A surface that mixes acidic side chains with aliphatic and aromatic ones poses a double problem: a binder must cover the nonpolar groups without stranding the charges beside them. The site examined here, on a DUF3168 domain-containing protein from Methylovulum, was such a surface. All structures and binding effects were estimated by modelling, and none has been tested experimentally.

Target sequence: MAPDLMLETVAWSFKEPLPDSPAALIDAISVYYAEINAPEPFDKALLASTSPFKHLAVRYKCWLPQTNEQNQVLEWGMVEMTASIDGDGKWLTYADILWQLHKAVYPYLKNTDHHYFEGLELTGESPEGATEYTVWLGS

Starting binder sequence: SRRRRRFLAALRRQLFKVLRFLKKIADAADGDDVDDDDIRRQVLQMMRNYDPDEDALYYYYYYYKAITQLDRFLARRRQQ

The two are predicted to dock like this:
């Protein structure tokens, strides 16, 4: 049974450089917690633990510019996108999920104000039948 | 329960919003110009928007954590 919430106890920023691996992500989050003076410890064991998924979909929103041929921005549009997260036949750890999400969203969110990861909420099933979460993003 | 878990998640989000707000002021080139009373007012506003109903103990736990971090931050500013 898919959990209603995942990783809601983990704070992170998708503006941080993409870590080299899911293991490196765990270390990077620890550094991030120190940088913001978090009064609660980061739960590394959670990130290292196995999720109930071999694949899932994560929905996110981002602002994309519409430009002319001179690369001048004409307008900004809100676009909903879906990240496909796949364990290649294996059960995903929570670090795998967050890392693949970071990799997918980084090109679009690295320069936006709404780049703080705040958790995943179960919101349904994708058209392909994958369990679908929506990411909570803060500013 | 699901209701409690969602409430705790919301409180945690507000705590981390406070932490990010304070970090942003600390990192800003003109951050020293920001009035300490304005900083305190904004943090208090971030925490006051929650209903401390049935789960008041969790609310005050996170409220206390936020206020503690605010007071530490303001004390560090005075030492400059």
């Amino acid at each position: 049974m898919a959990p209603d919430l995942m990783l809601e106890t983990v704070a992170w920023s998708f503006k941080e450089p993409l870590p080299d691996s899911p293991a490196a992500l765990i270390d990077a989050i620890s550094v991030y917690y120190a940088e913001i003076n978090a009064p609660e410890p980061f739960d590394k064991a959670l990130l290292a633990s196995t999720s109930p998924f071999k694949h899932l979909a994560v929905r996110y929103k981002c602002w994309l510019p519409q430009t002319n041929e001179q690369n001048q921005v004409l307008e900004w549009g809100m676009v909903e996108m879906t990240a496909s997260i796949d364990g290649d036949g294996k059960w995903l750890t929570y670090a795998d999920i967050l890392w693949q999400l970071h990799k997918a969203v980084y090109p679009y969110l690295k320069n936006t104000d709404h780049h703080y990861f705040e958790g995943l909420e179960l919101t349904g099933e994708s058209p392909e039948g994958a369990t679908e979460y929506t990411v909570w993003l803060g500013s | 329960s699901r209701r409690r878990r969602r409430f705790l998640a919301a409180l945690r989000r507000q705590l981390f919003k406070v932490l990010r707000f304070l970090k942003k002021i600390a990192d800003a080139a003109d951050g020293d110009d920001v009035d300490d009373d304005d900083i305190r007012r904004q943090v208090l506003q971030m925490m006051r928007n929650y209903d401390p109903d049935e789960d008041a103990l969790y609310y005050y736990y996170y409220y206390y954590k936020a206020i503690t971090q605010l007071d530490r931050f303001l004390a560090r500013r005075r030492q400059q």

The 80-residue minibinder met the target mainly through helix 1, with additional contact from helix 3. Each step made substitutions in the parent, the best design up to that point. Substituted positions always belong to the binder, and their contact partners to the target.

## Step 1: R6K, R13Y

Binder R6 formed salt bridges with target D4 and E121, while R13 rested against target E118 and W136. R6K with R13Y was predicted to diminish binding sharply. No reliable pose emerged. Lysine kept the charge but may not have bridged the acids as guanidinium did, and tyrosine removed a cation beside E118.

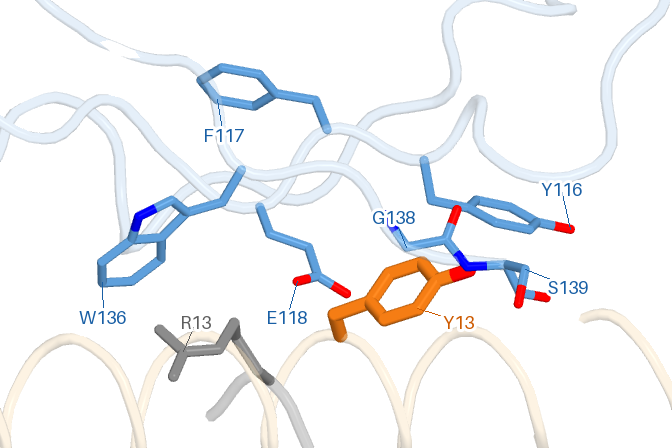
R13Y near target Y116, E118 and W136, with the old side chain gray, the new one orange and target residues blue. The close-ups each come from a single predicted structure, whose polar contacts are dashed; the text goes by what most predictions agree on, which may be fewer bonds.

## Step 2: R5I, F16H, L19Y, Y62D

Binder R5 paired with target E8, F16 and L19 shared the patch around target I36 and A38, and Y62 grazed target E40. With R5I, F16H, L19Y and Y62D, predicted affinity fell steeply. The variant could not be placed with confidence, possibly because a salt bridge was removed while polar groups entered a nonpolar patch.

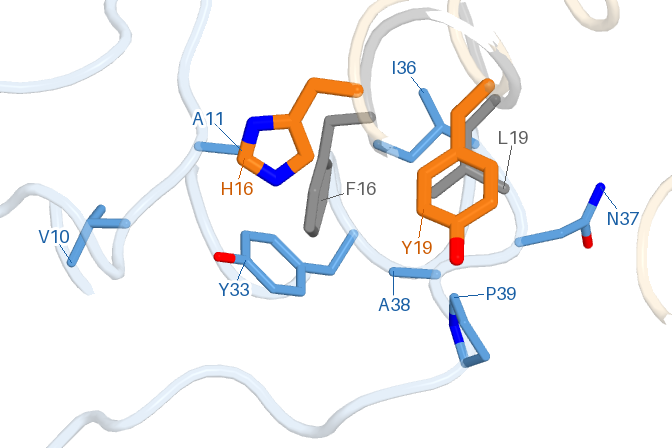
L19Y and F16H, overlaid on the parent's pose, near target A11, Y33, I36 and P39.

## Step 3: D35A, R78A

D35A and R78A replaced binder residues in a loop and helix 3 that had no stable target contact. Predicted affinity was essentially unchanged, and the parent was retained. Neither alanine engaged the target, although binder R2 gained a salt bridge to target D4.

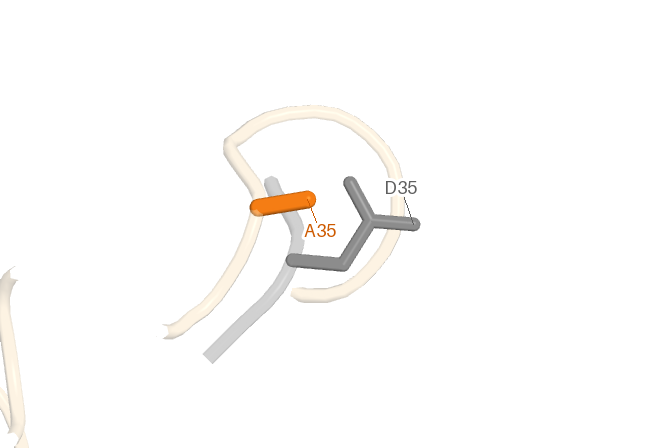
D35A, with no target residue close enough to be drawn.

## Step 4: A56P, K65L

In helix 3, A56P altered a position away from the interface, and K65L replaced a lysine lying against target P39 and E40. The modelled interface improved, and both substitutions were carried forward. L65 kept the same partners, binder Y62 settled against target E40, and binder R2 paired with target D4. Leucine may have suited the proline ring better, but P56 could also have helped by stiffening the start of the helix.

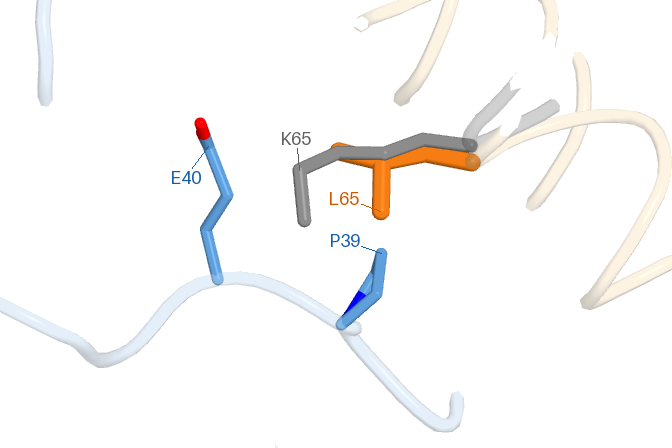
K65L beside target P39 and E40.

## Step 5: R6Q, R12L, L15M, R20F

Binder R6, R12 and R20 formed salt bridges with target D4 and E121, E40, and E118, respectively, and L15 touched target P39. R6Q, R12L, L15M and R20F together caused a large fall in predicted affinity. The models gave no dependable pose, plausibly because so much charge pairing was removed at once.

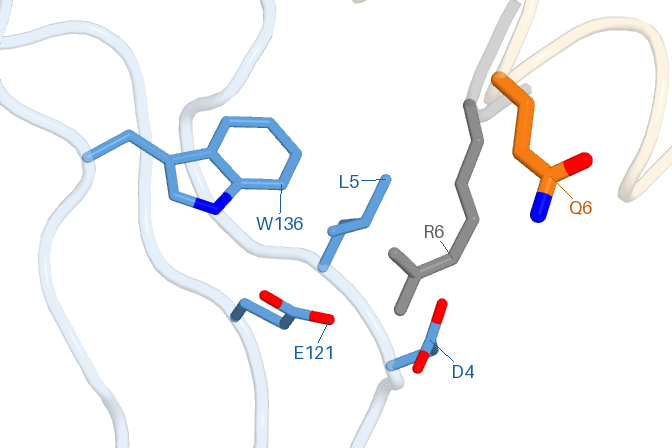
R6Q, overlaid on the parent's pose, near target D4, L5 and E121.

## Step 6: R6V, F16L

R6V replaced the arginine between target D4 and E121, and F16L the ring contacting target A11, Y33, I36 and A38. The modelled interface deteriorated severely. V6 only brushed target L5, and L16 retained just A11. Binder L19 also lost target I36 and A38, suggesting that the ring had helped seat its neighbour, although the missing salt bridges could have loosened the helix too.

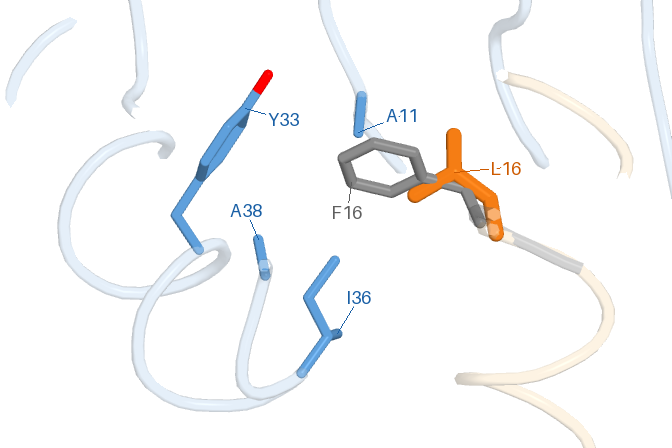
F16L among target A11, Y33, I36 and A38.

## Step 7: D53N, Q69S

Binder D53 lay in a loop off the interface, and Q69 leaned on target P39. D53N with Q69S left predicted binding about level, so neither was kept. S69 scarcely reached P39, and binder K23 lost target E35, which suggested that these edge contacts contributed little.

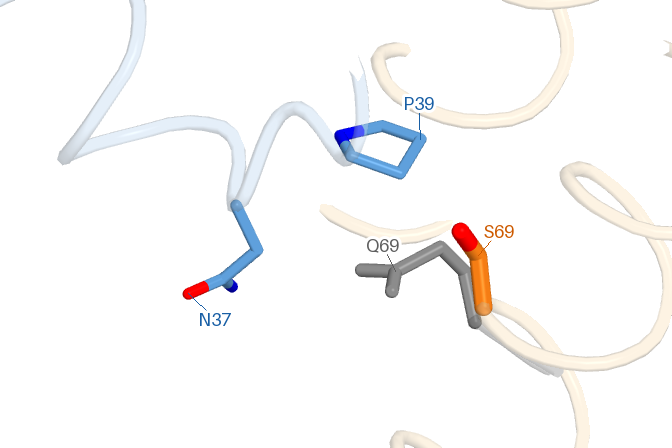
Q69S near target N37 and P39.

## Step 8: Y50V, D53N, E54V, T68G

Y50V, D53N and E54V in a loop, and T68G in helix 3, changed binder residues without persistent target contacts. Predicted affinity rose, and this variant became the parent. The new residues also stayed off the target, and binder R12 lost its salt bridge to target E40, so the contacts did not explain the gain. Removing negative charge may have favored an acidic partner.

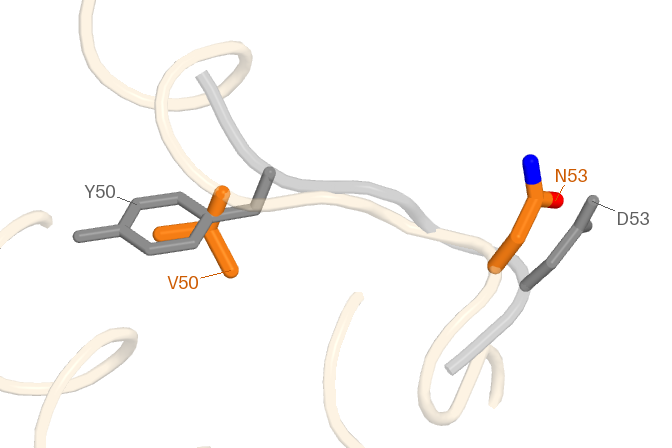
Y50V and D53N, with no target residue close enough to be drawn.

## Step 9: F16M, L19R

Binder F16 and L19 jointly covered target I36 and A38, with L19 extending to P39. F16M with L19R was predicted to diminish binding greatly. No convincing pose was found. A flexible chain in place of the ring, and a charge in place of leucine, probably matched this nonpolar patch poorly.

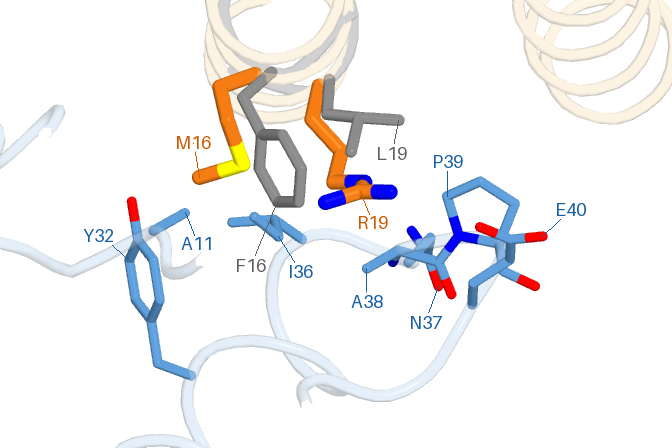
F16M and L19R, overlaid on the parent's pose, near target A11, I36, A38 and P39.

## Step 10: F16I, L19F

F16I and L19F reversed the aromatic and aliphatic residues over target A11, Y33, I36, A38 and P39. Predicted affinity dropped far below the parent's. The pose shifted, with I16 meeting target A11, Y32 and I36, and F19 meeting I36 and N37. Binder R13 lost target W136, and R20 its salt bridge to target E118. Shape evidently mattered as well as hydrophobicity.

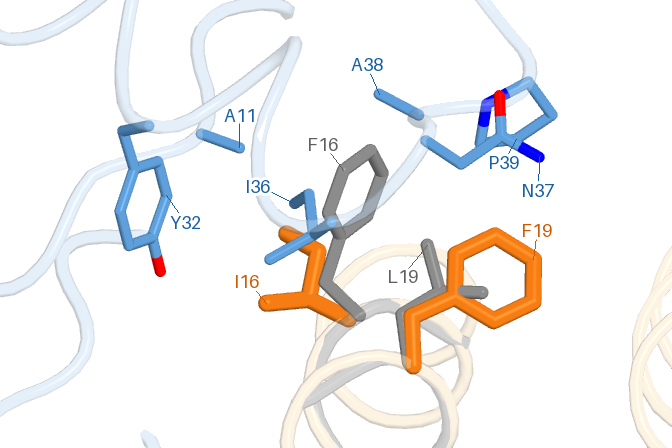
F16I and L19F near target Y32, I36 and N37, with the parent overlaid on the new pose.

## Step 11: R12H, L15I, K23R, Q69R

Binder R12 touched target T9, K23 touched target E35, and L15 and Q69 flanked target P39, with Q69 also hydrogen-bonding to the N37 backbone. After R12H, L15I, K23R and Q69R, the modelled interface deteriorated greatly. H12, R23 and R69 all hydrogen-bonded to the target backbone, and I15 kept P39, but binder L19 lost target I36 and A38. Polar contacts apparently could not make up for that packing.

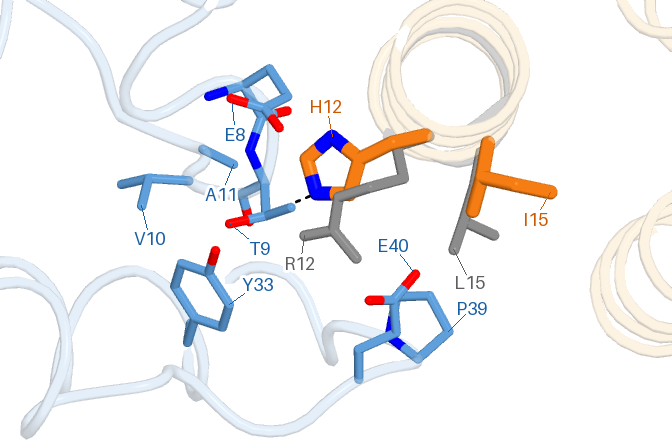
R12H and L15I near target E8, T9, V10 and P39.

## Step 12: R5I, R6Q, L19V, R20H

R5I, R6Q and R20H replaced the partners of target E8, D4 and E121, and E118, while L19V shortened the residue over target I36, A38 and P39. The predicted loss of binding was large. H20 hydrogen-bonded to target Y32, but the salt bridges at all the substituted arginines vanished, the likeliest cause. V19 also no longer reached A38.

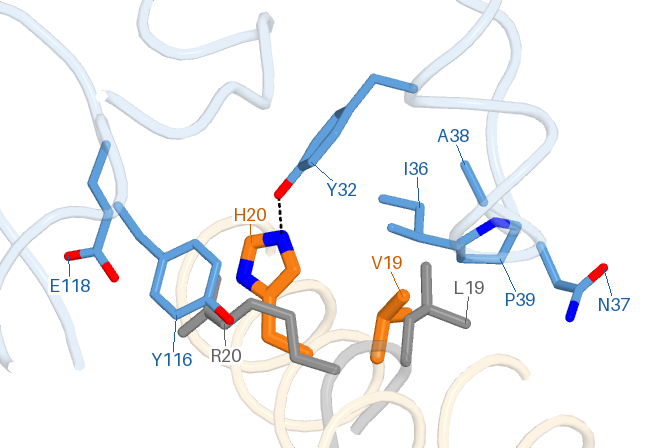
R20H and L19V near target Y32, I36, P39, Y116 and E118.

## Step 13: R6N, R12N, L19W, R20L

Binder R6 and R20 paired with target acids, R12 touched target T9, and L19 covered target I36, A38 and P39. R6N, R12N, L19W and R20L lowered predicted affinity drastically. The pose was left uncertain. Lost charge and the bulk of tryptophan were both plausible causes.

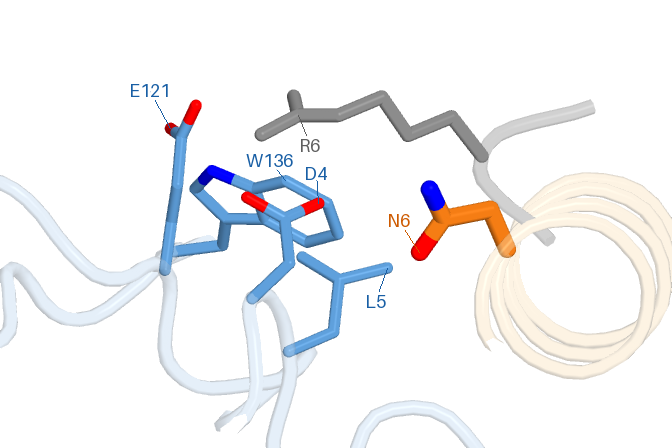
R6N, overlaid on the parent's pose, near target D4, L5 and E121.

## Step 14: R13K, F16I, L19M, K23A

Binder R13 lay on target E118 and W136, F16 and L19 on the patch around target I36, and K23 on target E35. R13K, F16I, L19M and K23A were predicted to diminish binding. K13 gained a salt bridge to E118, and A23 made only glancing contact. I16 lacked target Y33 and A38, and M19 lacked I36 and A38, so thinner packing probably outweighed the new ion pair.

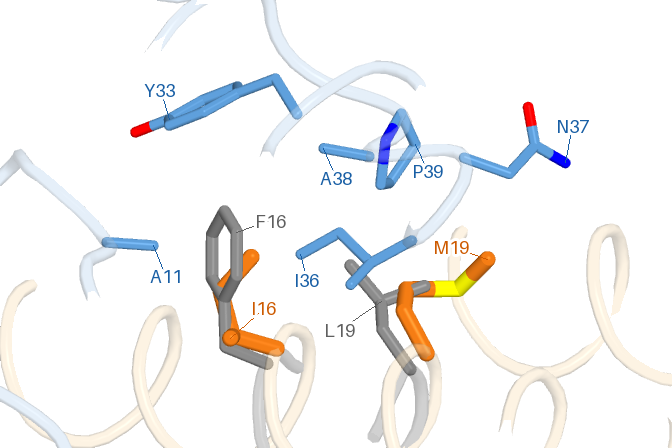
F16I and L19M near target A11, I36, N37 and P39.

## Step 15: R6Y, R20H, K24E, Q69L

Binder R6 and R20 bridged to target D4, E121 and E118, K24 skimmed target Y116 and S139, and Q69 met target N37 and P39. With R6Y, R20H, K24E and Q69L, predicted affinity fell heavily. No pose was trustworthy. Removing cations and adding a carboxylate probably disfavored the acidic surface.

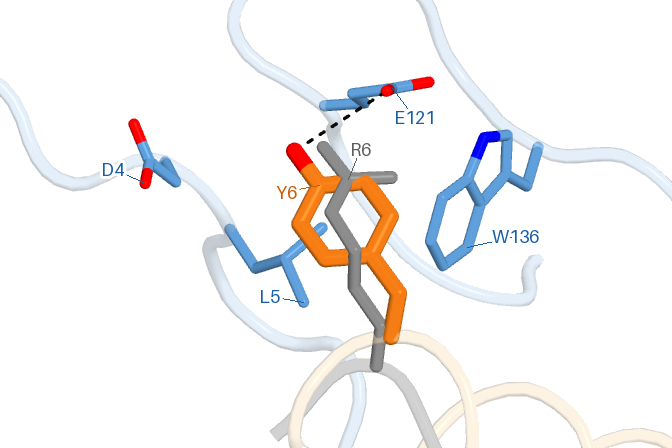
R6Y near target D4, L5, E121 and W136.

## Step 16: R2Y, L19A, R20H, K23R

R2Y and R20H replaced the partners of target D4 and E118, L19A trimmed the side chain over target I36, A38 and P39, and K23R changed the contact with target E35. The modelled interface deteriorated sharply. Y2, H20 and R23 hydrogen-bonded to target E121, Y32 and the E35 backbone, respectively, but A19 made little contact and binder R6 lost its bridge to D4. The hydrogen bonds seemed a poor exchange for the lost ion pairs and packing.

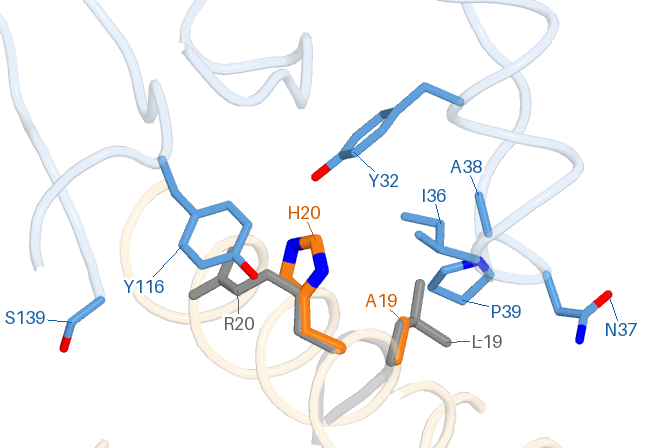
R20H and L19A near target Y32, I36, P39 and Y116.

## Step 17: R2K, L19A, K24I, Q69T

Binder R2 paired with target D4, L19 covered target I36, A38 and P39, K24 grazed target Y116, and Q69 bonded to the target N37 backbone. Predicted affinity fell with R2K, L19A, K24I and Q69T. K2 lost the salt bridge, A19 kept only P39, and I24 and T69 made little or no contact. The decline was milder than with L19A in step 16, perhaps because R20 remained.

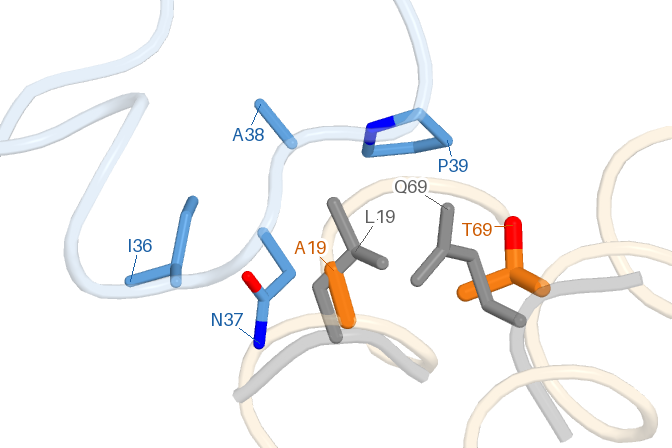
L19A and Q69T near target I36, N37, A38 and P39.

## Step 18: L15I, L65Y

Binder L15 and L65 both rested on target P39, and L65 also on E40. L15I with L65Y was predicted to diminish binding severely. I15 kept P39, and Y65 hydrogen-bonded to the backbone of target N37 and A38, but binder L19 lost target I36 and R6 lost packing against target E121. The larger ring or the branched isoleucine may have disturbed the seating of helix 1.

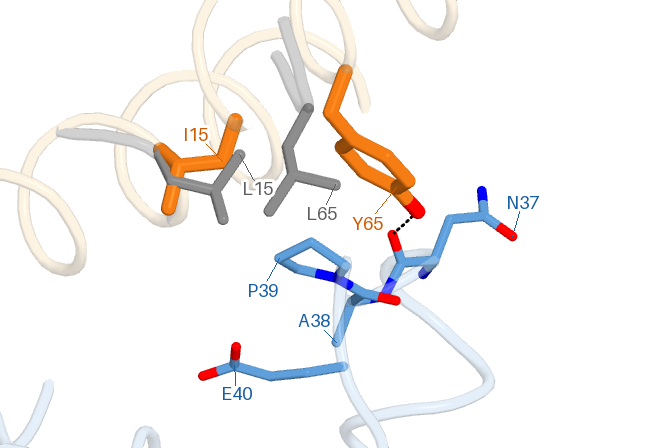
L65Y and L15I near target N37, A38, P39 and E40.

## What the target favored

The best design came from step 8 and carried Y50V, D53N, E54V, A56P, K65L and T68G. Its interface was modelled with confidence, and its predicted affinity was far above that of the starting binder.

Final binder sequence: SRRRRRFLAALRRQLFKVLRFLKKIADAADGDDVDDDDIRRQVLQMMRNVDPNVDPLYYYYYYYLAIGQLDRFLARRRQQ

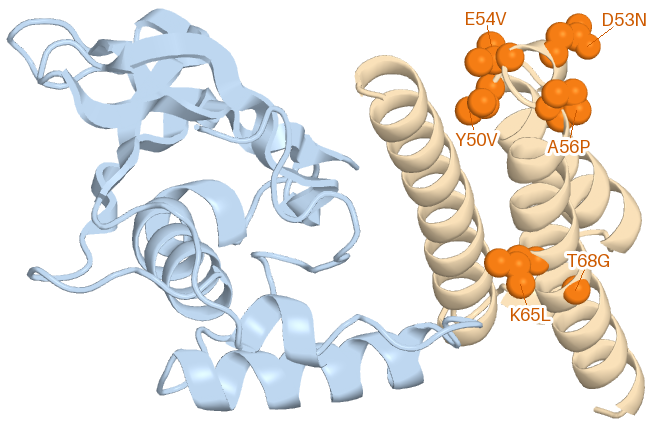
The final complex, with the target pale blue, the binder pale orange and side chains that differ from the start as orange spheres.

The predictions favored a nonpolar core bordered by cations, although no substitution was tested alone. In the core, binder F16 supplied a ring against target A11, Y33, I36 and A38, and L19 a medium-sized aliphatic chain against I36, A38 and P39. Binder L15 and L65 completed the cover of P39. Around this core, the models favored arginine at binder positions 2, 5, 6 and 20, facing target D4, E8, E121 and E118, and a long cation at position 13, over E118 and W136.

Every variant that replaced binder R6, F16, L19 or R20 had lower predicted affinity. The predictions therefore argued against neutralizing those arginines, or resizing or adding polarity to the core. They also argued against trading core packing for extra hydrogen bonds or the salt bridge from binder R12 to target E40, which returned in several poorer variants. The predicted gains came from helix 3 and the preceding loop, with helix 1 left intact.